Biochemist: What surface of the target does the binder cover?

Structural biologist: An exposed strand and the neighboring helix of an ATP-binding protein from Bacteroidota. The binder, a minibinder, pairs a strand with the first and lays a helix along the second. All structures and changes in binding here are computed, not measured.

Biochemist: The target sequence is: MTRYTSHTQSTLMRELQSRLHCVSDAQNNSLGVLVSYAGPLDTASGDSILLLSERAVLHSGSPRKEMKRVCNVVIECIQNVSRHGWIDEKGEILLYLTLEHTPLGFQIQCGNIVDLDMASTLRSKLNEVNGLNHSELRKRYIEMLCRTGVSESGGAGLGLMSMAKRCAGSLEYELTEQDNDLFLFTMTVTVKS

The starting binder is: MKKKKKNELELDLPFPSENDGDETLQALRLHLTDEDVSILIYVPPRGDKDDSEKTQKYIKDAMKILEKIKEEYEKKRKKK

Predicted complex (target, then binder):
Amino acid sequence: MTRYTSHTQSTLMRELQSRLHCVSDAQNNSLGVLVSYAGPLDTASGDSILLLSERAVLHSGSPRKEMKRVCNVVIECIQNVSRHGWIDEKGEILLYLTLEHTPLGFQIQCGNIVDLDMASTLRSKLNEVNGLNHSELRKRYIEMLCRTGVSESGGAGLGLMSMAKRCAGSLEYELTEQDNDLFLFTMTVTVKS
Amino acid sequence: MKKKKKNELELDLPFPSENDGDETLQALRLHLTDEDVSILIYVPPRGDKDDSEKTQKYIKDAMKILEKIKEEYEKKRKKK
């Protein structure tokens, strides 16, 4: 009865970690991974990941404006996982997050577990966002900010729009089916220098 | 396996191509218990003097943050 719970969580944790840490060889990424986190998400770990990311981007020689753009994406990723992540039997949400310095700028990869309903929701929202060009994204983002402080249609859309607005290209994502109607969700956001 | 189940903060010399002296890349790794929590902070290779001083400060700051994560994680597990 409970044998899945412990083994399944560990297996899913390792799978997320494997997918996000598959920068095992810096030969293809001359700059490489700056920060990598795999573990439970709570206020303390979220704050620490953000602080480490801030320090790492500044250490790489980036100006504060670029650091803030990257950190805004990190914040949105963490908030997305906090709101939509599958809560395991320990009451925890698992987060995988990497920050990588690339020739184009910075790449943030994040991953978490979601259930079937949330997987469907994320696919729909991401496909919608990725269908908008940059001008349409900016226009929609501003409209969402101005319409309310409180949107009845959901805060998750605003976070994805914010990330897409800052992203060079589309928000790349994967949903990989796992046992028990769970999905491994991963998303990659590229922030240009 | 059943031995190395301790929380550890360590400096790894992780990555290949270590043969050309100072081109070796380093990482700070915090490994937390059976949750397989790991944090990797990449330390770029040393360059001129200014980069070395900034790198040392970065390492110090990162280690302080990692120590705090380790302490808070251990407190939570003791409380349950």
């Amino acid at each position: 009865m409970t044998r899945y719970t412990s083994h399944t969580q560990s297996t899913l944790m390792r799978e997320l970690q494997s997918r996000l840490h598959c920068v095992s060889d810096a030969q293809n990424n001359s700059l490489g991974v700056l920060v990598s986190y795999a573990g439970p998400l709570d206020t303390a770990s979220g704050d620490s990941i953000l602080l480490l990311s801030e320090r790492a981007v500044l250490h790489s020689g980036s100006p504060r404006k670029e650091m803030k753009r990257v950190c805004n994406v990190v914040i949105e990723c963490i908030q997305n996982v906090s709101r939509h992540g599958w809560i395991d039997e320990k009451g925890e949400i698992l987060l995988y997050l990497t920050l990588e310095h690339t020739p184009l700028g910075f790449q943030i990869q994040c991953g978490n577990i979601v259930d079937l309903d949330m997987a469907s929701t994320l696919r729909s929202k991401l496909n919608e966002v990725n269908g908008l060009n940059h001008s349409e994204l900016r226009k929609r983002y501003i409209e969402m900010l101005c319409r309310t402080g409180v949107s009845e249609s959901g805060g998750a859309g605003l976070g994805l729009m914010s990330m897409a607005k800052r992203c060079a290209g589309s928000l790349e994502y994967e949903l990989t089916e796992q046992d028990n109607d769970l999905f491994l969700f991963t998303m990659t956001v590229t922030v240009k220098s | 396996m059943k031995k190395k189940k301790k929380n550890e903060l360590e400096l790894d010399l992780p990555f290949p191509s270590e043969n050309d002296g100072d081109e070796t890349l380093q990482a700070l790794r915090l490994h937390l218990t059976d949750e397989d929590v790991s944090i990797l902070i990449y330390v770029p290779p040393r360059g001129d003097k200014d980069d070395s001083e900034k790198t040392q400060k970065y390492i110090k700051d990162a280690m302080k943050i990692l120590e705090k994560i380790k302490e808070e994680y251990e407190k939570k597990r003791k409380k349950k």

Each mutant is built on the best design so far, the incumbent, and compared with it. Binder Y58 lies against R55, A56 and H59 on the target helix, while binder D61 grazes R55. True or false: Y58H with D61Y is predicted to weaken binding.

Structural biologist: True, it is expected to weaken, and the mutant has no reliable placement. A smaller, more polar ring may cover that patch poorly, but either substitution could be responsible.

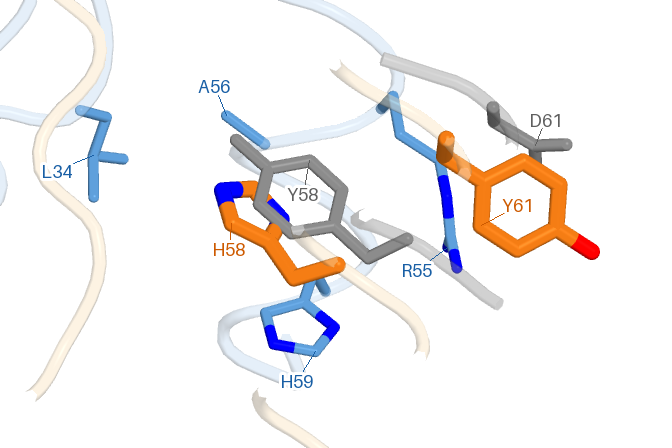
Y58H and D61Y near target R55, A56 and H59, with old side chains gray, new ones orange and target residues blue. Dashes in these pictures mark polar contacts in a single prediction; the discussion ignores those that don't recur across predictions.

Biochemist: Does Y58K, replacing that same ring, strengthen the predicted hold?

Structural biologist: No, it gets far weaker, with no trustworthy pose. Lysine probably suffers from losing the flat face and bringing positive charge toward target R55.

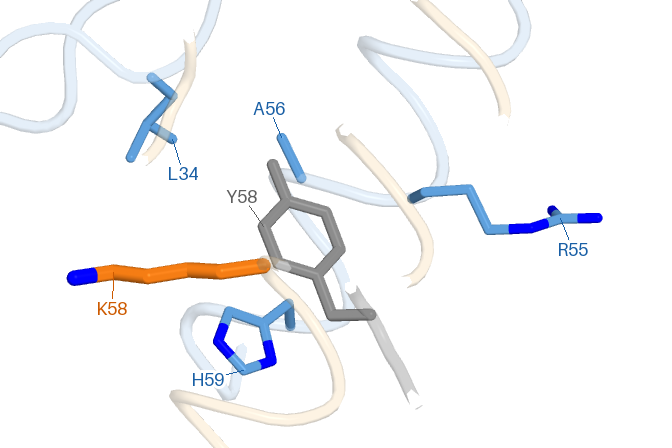
Y58K laid onto the incumbent's pose, near target R55, A56 and H59.

Biochemist: Binder I65 nestles against target S48, L51 and L52. Is modelled binding enhanced by I65R?

Structural biologist: No, greatly diminished, and the docking becomes uncertain. A long, charged side chain likely fits badly against those leucines.

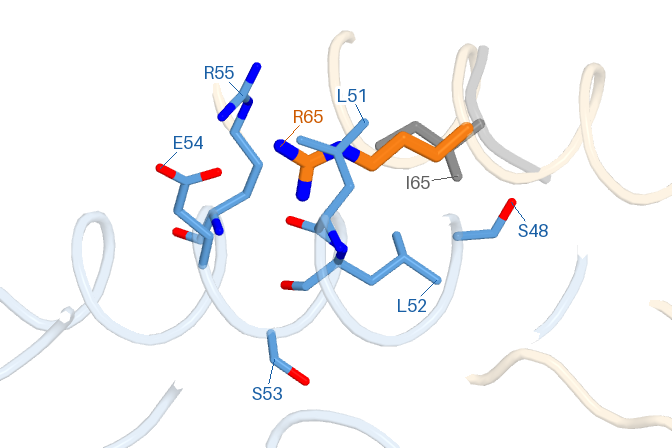
I65R laid onto the incumbent's pose, near target S48, L51 and L52.

Biochemist: Back to the tyrosine on target R55, A56 and H59. True or false: Y58R weakens computed binding.

Structural biologist: True, it weakens, and no dependable pose emerges. Arginine has a flat end, but it is charged and apparently cannot stand in for the ring.

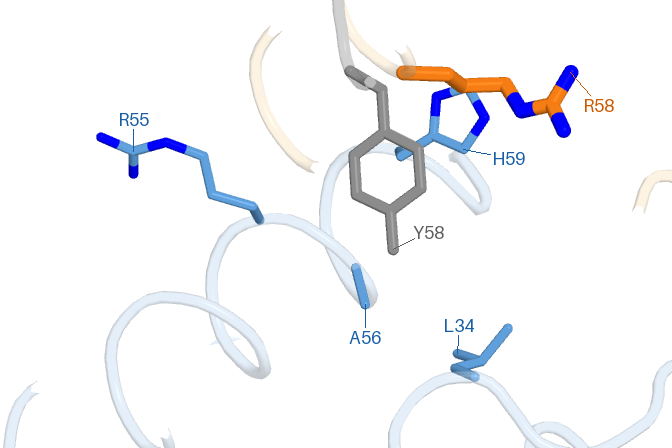
Y58R laid onto the incumbent's pose, beside target R55, A56 and H59.

Biochemist: Binder D36 brushes target M13, Q17 and A38, and binder T55 brushes target H59. Does D36W with T55V strengthen predicted binding?

Structural biologist: No, it gets weaker, and the placement is doubtful. Tryptophan might crowd the edge of the interface, but the two effects cannot be separated.

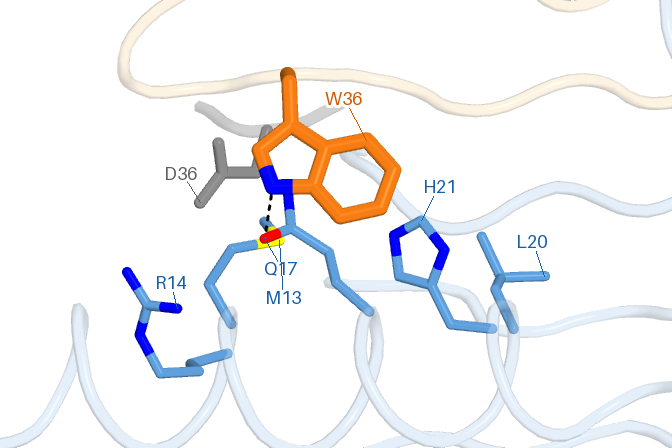
D36W with target M13, R14 and Q17.

Biochemist: Is modelled binding enhanced by I65L, at the isoleucine facing target S48, L51 and L52?

Structural biologist: No, diminished, without a convincing pose. Leucine is equally large and about as greasy, so the site seems sensitive to where the side chain branches.

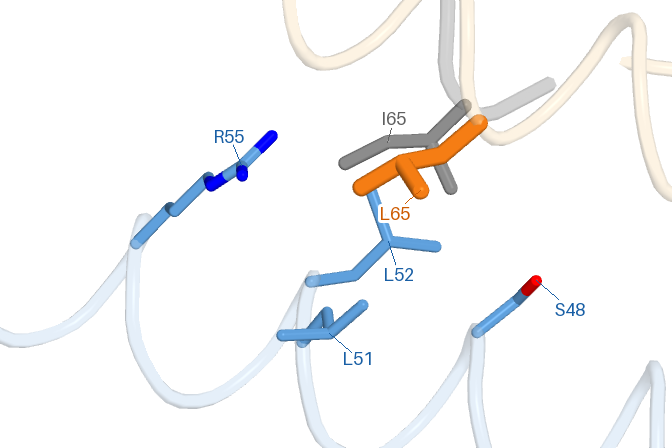
I65L with target S48, L51 and L52.

Biochemist: Binder L40 makes a backbone hydrogen bond with target S36, and binder K54 skims target H59. True or false: L40V with K54D weakens predicted binding.

Structural biologist: False; it barely shifts. V40 keeps the bond, which needs no particular side chain, and D54 remains peripheral, probably why reversing the charge is tolerated.

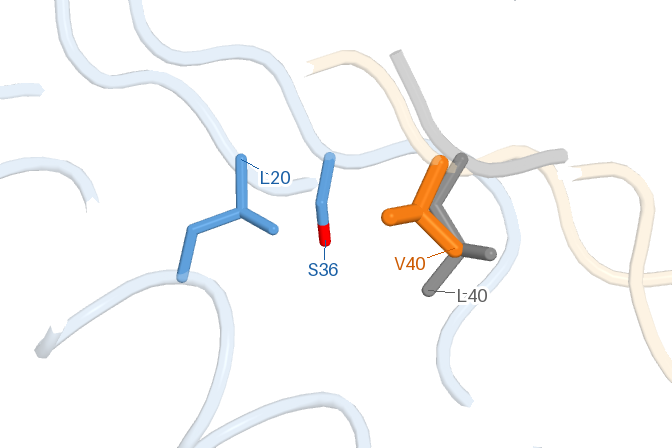
L40V with target L20 and S36.

Biochemist: Does Y58Q, exchanging the ring on target R55, A56 and H59 for an amide, strengthen the computed hold?

Structural biologist: No, it becomes far weaker, with no settled pose. Glutamine is neutral, so charge alone cannot explain the losses here. The ring itself seems to matter.

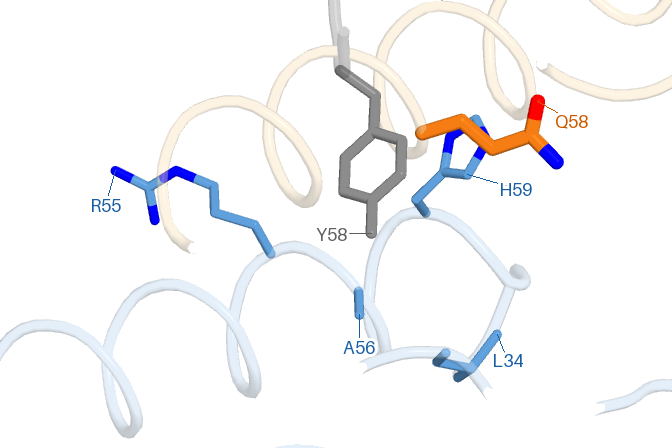
Y58Q laid onto the incumbent's pose, near target R55, A56 and H59.

Biochemist: One helical turn beyond I65, binder I69 touches target S48. Is predicted binding enhanced by I69L?

Structural biologist: Yes, enhanced, and this becomes the incumbent. L69 reaches target A44 and S45 as well as S48, and binder I41 gains contact with target V35. Leucine branches farther from the backbone, which may suit these small residues. The same swap can thus have opposite effects one turn apart.

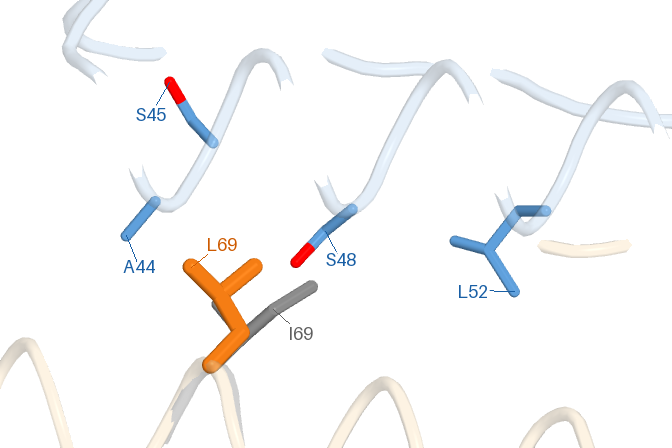
I69L with target A44, S45 and S48.

Biochemist: Binder Y58 still covers target R55, A56 and H59, and binder E72 rests against target A44. True or false: Y58W with E72Q weakens modelled binding.

Structural biologist: True, and by a lot. Both new residues keep those partners, although binder D36 loses target M13 and binder Y42 loses target S24. That hardly explains so large a drop, and neither substitution can be singled out.

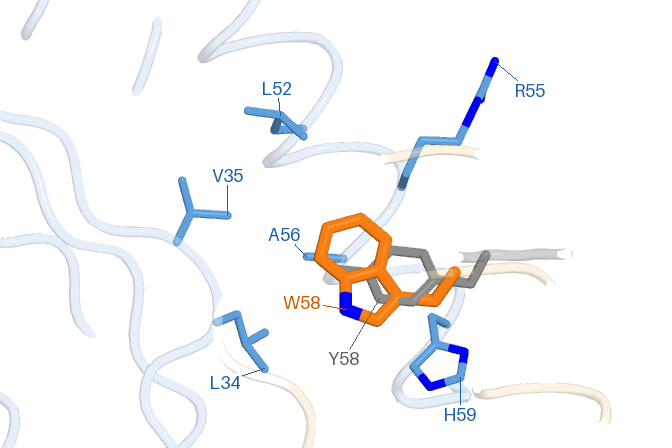
Y58W with target R55, A56 and H59.

Biochemist: Binder S38 and L40 bond through their backbones to target A38 and S36, respectively, and L40 also touches target L20. Does S38I with L40I strengthen predicted binding?

Structural biologist: No, it stays roughly where it was. Both bonds survive; I38 gains target Q17, while I40 gives up L20. The backbone pairing probably matters more than those side-chain contacts.

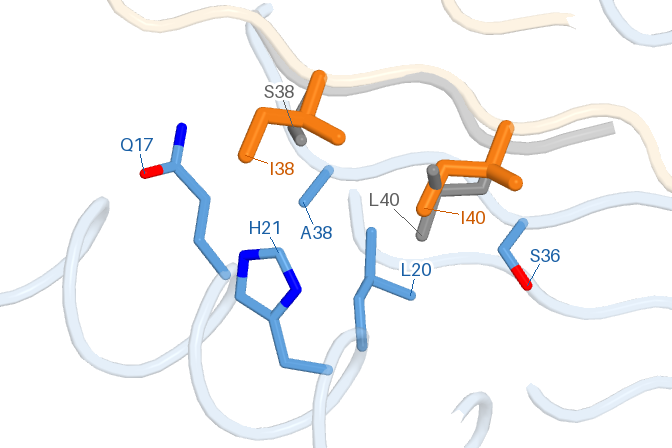
S38I and L40I with target Q17, L20, S36 and A38.

Biochemist: Is computed binding enhanced by S38G, which strips the side chain from the partner of target A38?

Structural biologist: No, essentially unaltered. Glycine keeps the backbone bond, so the serine side chain looks dispensable. Binder D36 and Y42 again lose target M13 and S24, suggesting those contacts count for little.

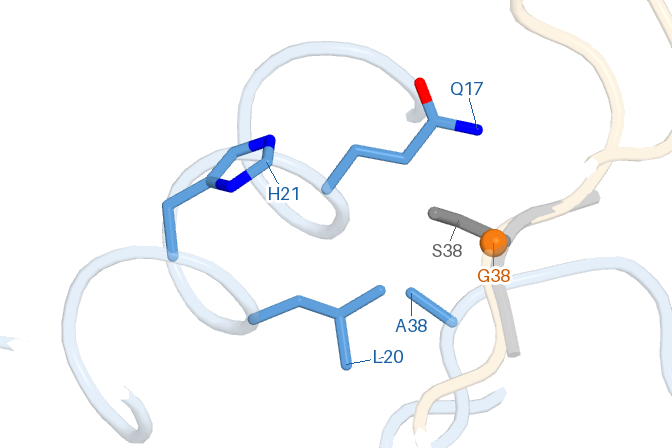
S38G with target Q17 and A38.

Biochemist: At that same link to target A38, true or false: S38P weakens predicted binding.

Structural biologist: True, it weakens. The binder shifts, P38 only grazes target Y37, and the backbone bonds to target A38 and S36 disappear. Binder V37 and D36 also lose target P40 and M13. Proline has no amide hydrogen and restricts the backbone, which likely disrupts the strand pairing.

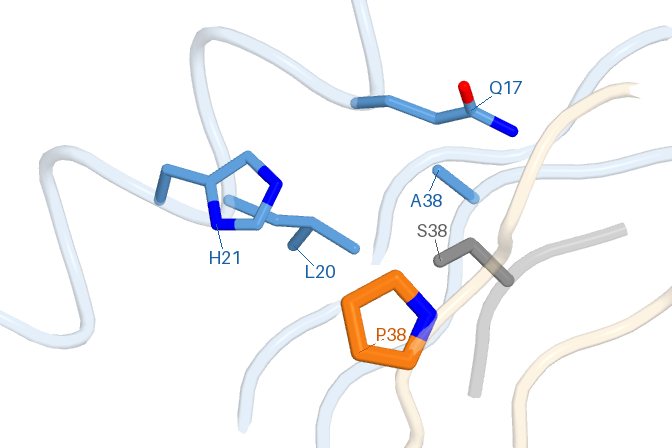
S38P with target Q17 and A38.

Biochemist: Binder L66 makes glancing contact with target L52. Does L66M strengthen the modelled hold?

Structural biologist: No, it stays about level. Methionine remains just as marginal, probably why little changes. Elsewhere, binder K80 gains a salt bridge to target E92, while binder D36 and V37 lose target M13 and P40.

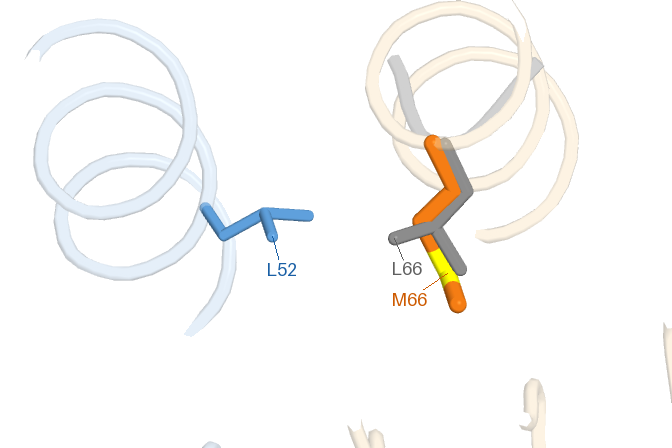
L66M with target L52.

Biochemist: Binder L40 has its side chain on target L20 and its backbone bonded to target S36. Is predicted binding enhanced by L40T?

Structural biologist: Yes, enhanced, and it joins I69L in the incumbent. T40 keeps the bond and lets go of L20, while binder I39 gains target L52. Threonine favors strands, but so do valine and isoleucine, which brought no gain in their double mutants. Its polarity may help, though the contacts do not show how.

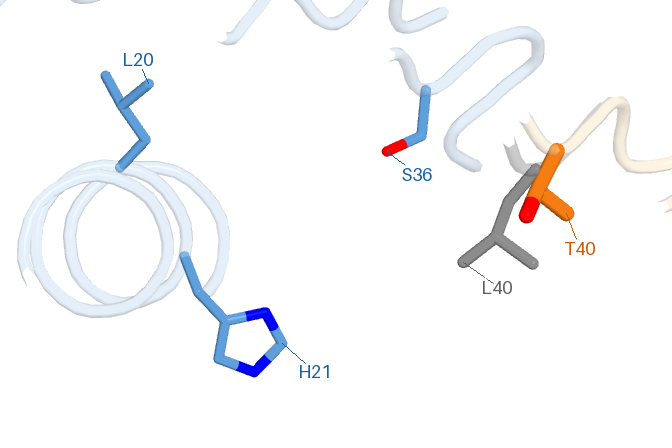
L40T with target L20, H21 and S36.

Biochemist: Binder P44, in a loop, has no lasting target contact, and binder Y58 sits on target R55, A56 and H59. True or false: P44Y with Y58F weakens computed binding.

Structural biologist: False, it strengthens, and both substitutions enter the incumbent. Y44 lies along target L31, G32, V33 and L34 and hydrogen-bonds to the backbone of L31 and V33. F58 keeps the tyrosine's partners without its hydroxyl. The added surface is a plausible cause, but neither substitution appears alone.

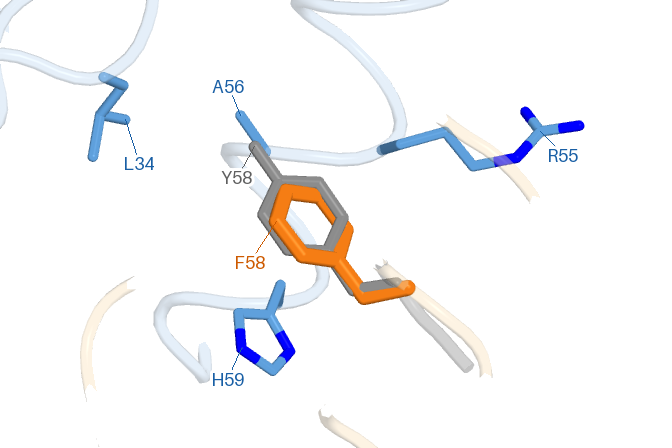
Y58F with target L34, R55, A56 and H59.

Biochemist: Binder K80, at the chain's end, has no persistent partner in the incumbent. Does K80R strengthen predicted binding?

Structural biologist: No, it stays much the same. R80 finds no steady partner either, as might be expected of a loose terminus. Binder T55 gains target H59, and binder Y44 loses its bond to target L31.

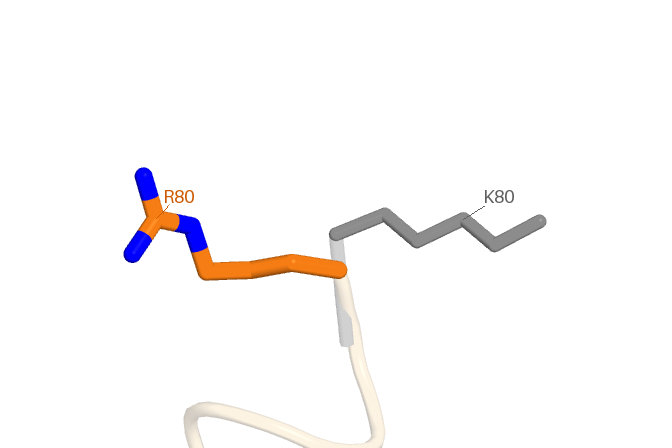
K80R, with no target residue close enough to draw.

Biochemist: Binder I39 contacts target Y37 and L52, and binder A62 just reaches L52. Is modelled binding enhanced by I39L with A62Y?

Structural biologist: No, sharply diminished. L39 keeps its partners and Y62 meets target L52 and R55, but binder Y44 loses target L31 and binder F58 loses target A56. The bulky tyrosine may lever its neighbors away, though I39L could also contribute.

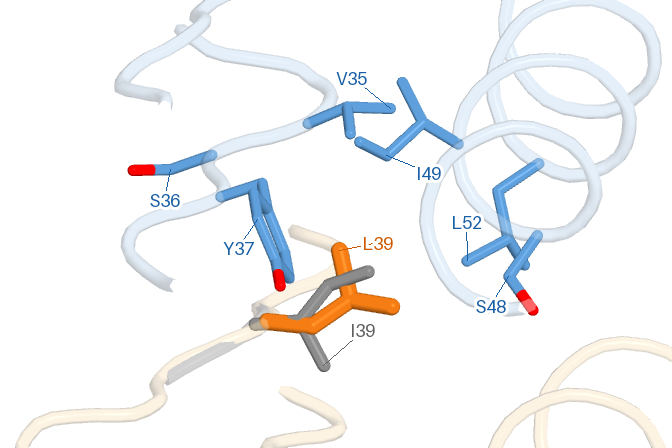
I39L with target V35, Y37 and L52.

Biochemist: Which design comes out best overall?

Structural biologist: The one carrying L40T, P44Y, Y58F and I69L. It is predicted to bind far better than the start, with a confidently modelled interface.

Its sequence is: MKKKKKNELELDLPFPSENDGDETLQALRLHLTDEDVSITIYVYPRGDKDDSEKTQKFIKDAMKILEKLKEEYEKKRKKK

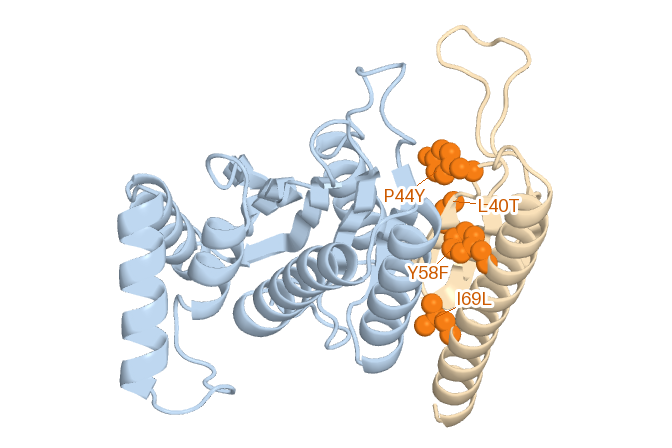
The final complex, with target pale blue, binder pale orange and side chains that differ from the start as orange spheres.

Biochemist: So what does this target want from a binder?

Structural biologist: The predictions favor a strand whose backbone at binder positions 38, 40 and 42 pairs with target A38, S36 and L34. Position 38 tolerates a range of sizes, and 40 does best with threonine. Between them and just beyond, binder I39 and I41 offer hydrophobic surface to target V35, Y37 and L52, while binder Y42 and Y44 cover the stretch around target V33.

On the binder helix, they favor phenylalanine or tyrosine at 58 against target R55, A56 and H59, isoleucine at 65 against target L51 and L52, and leucine at 69 against target A44 and S48. Binder D61 and K76 form flanking salt bridges with target R55 and D42, and binder Y73 also bonds to D42, though their individual worth is untested.

They disfavor proline in the paired strand, flexible polar or charged residues at 58, and arginine or even leucine at 65. Added bulk at 36, 58, 61 or 62 also deserves caution, although that evidence comes only from double mutants.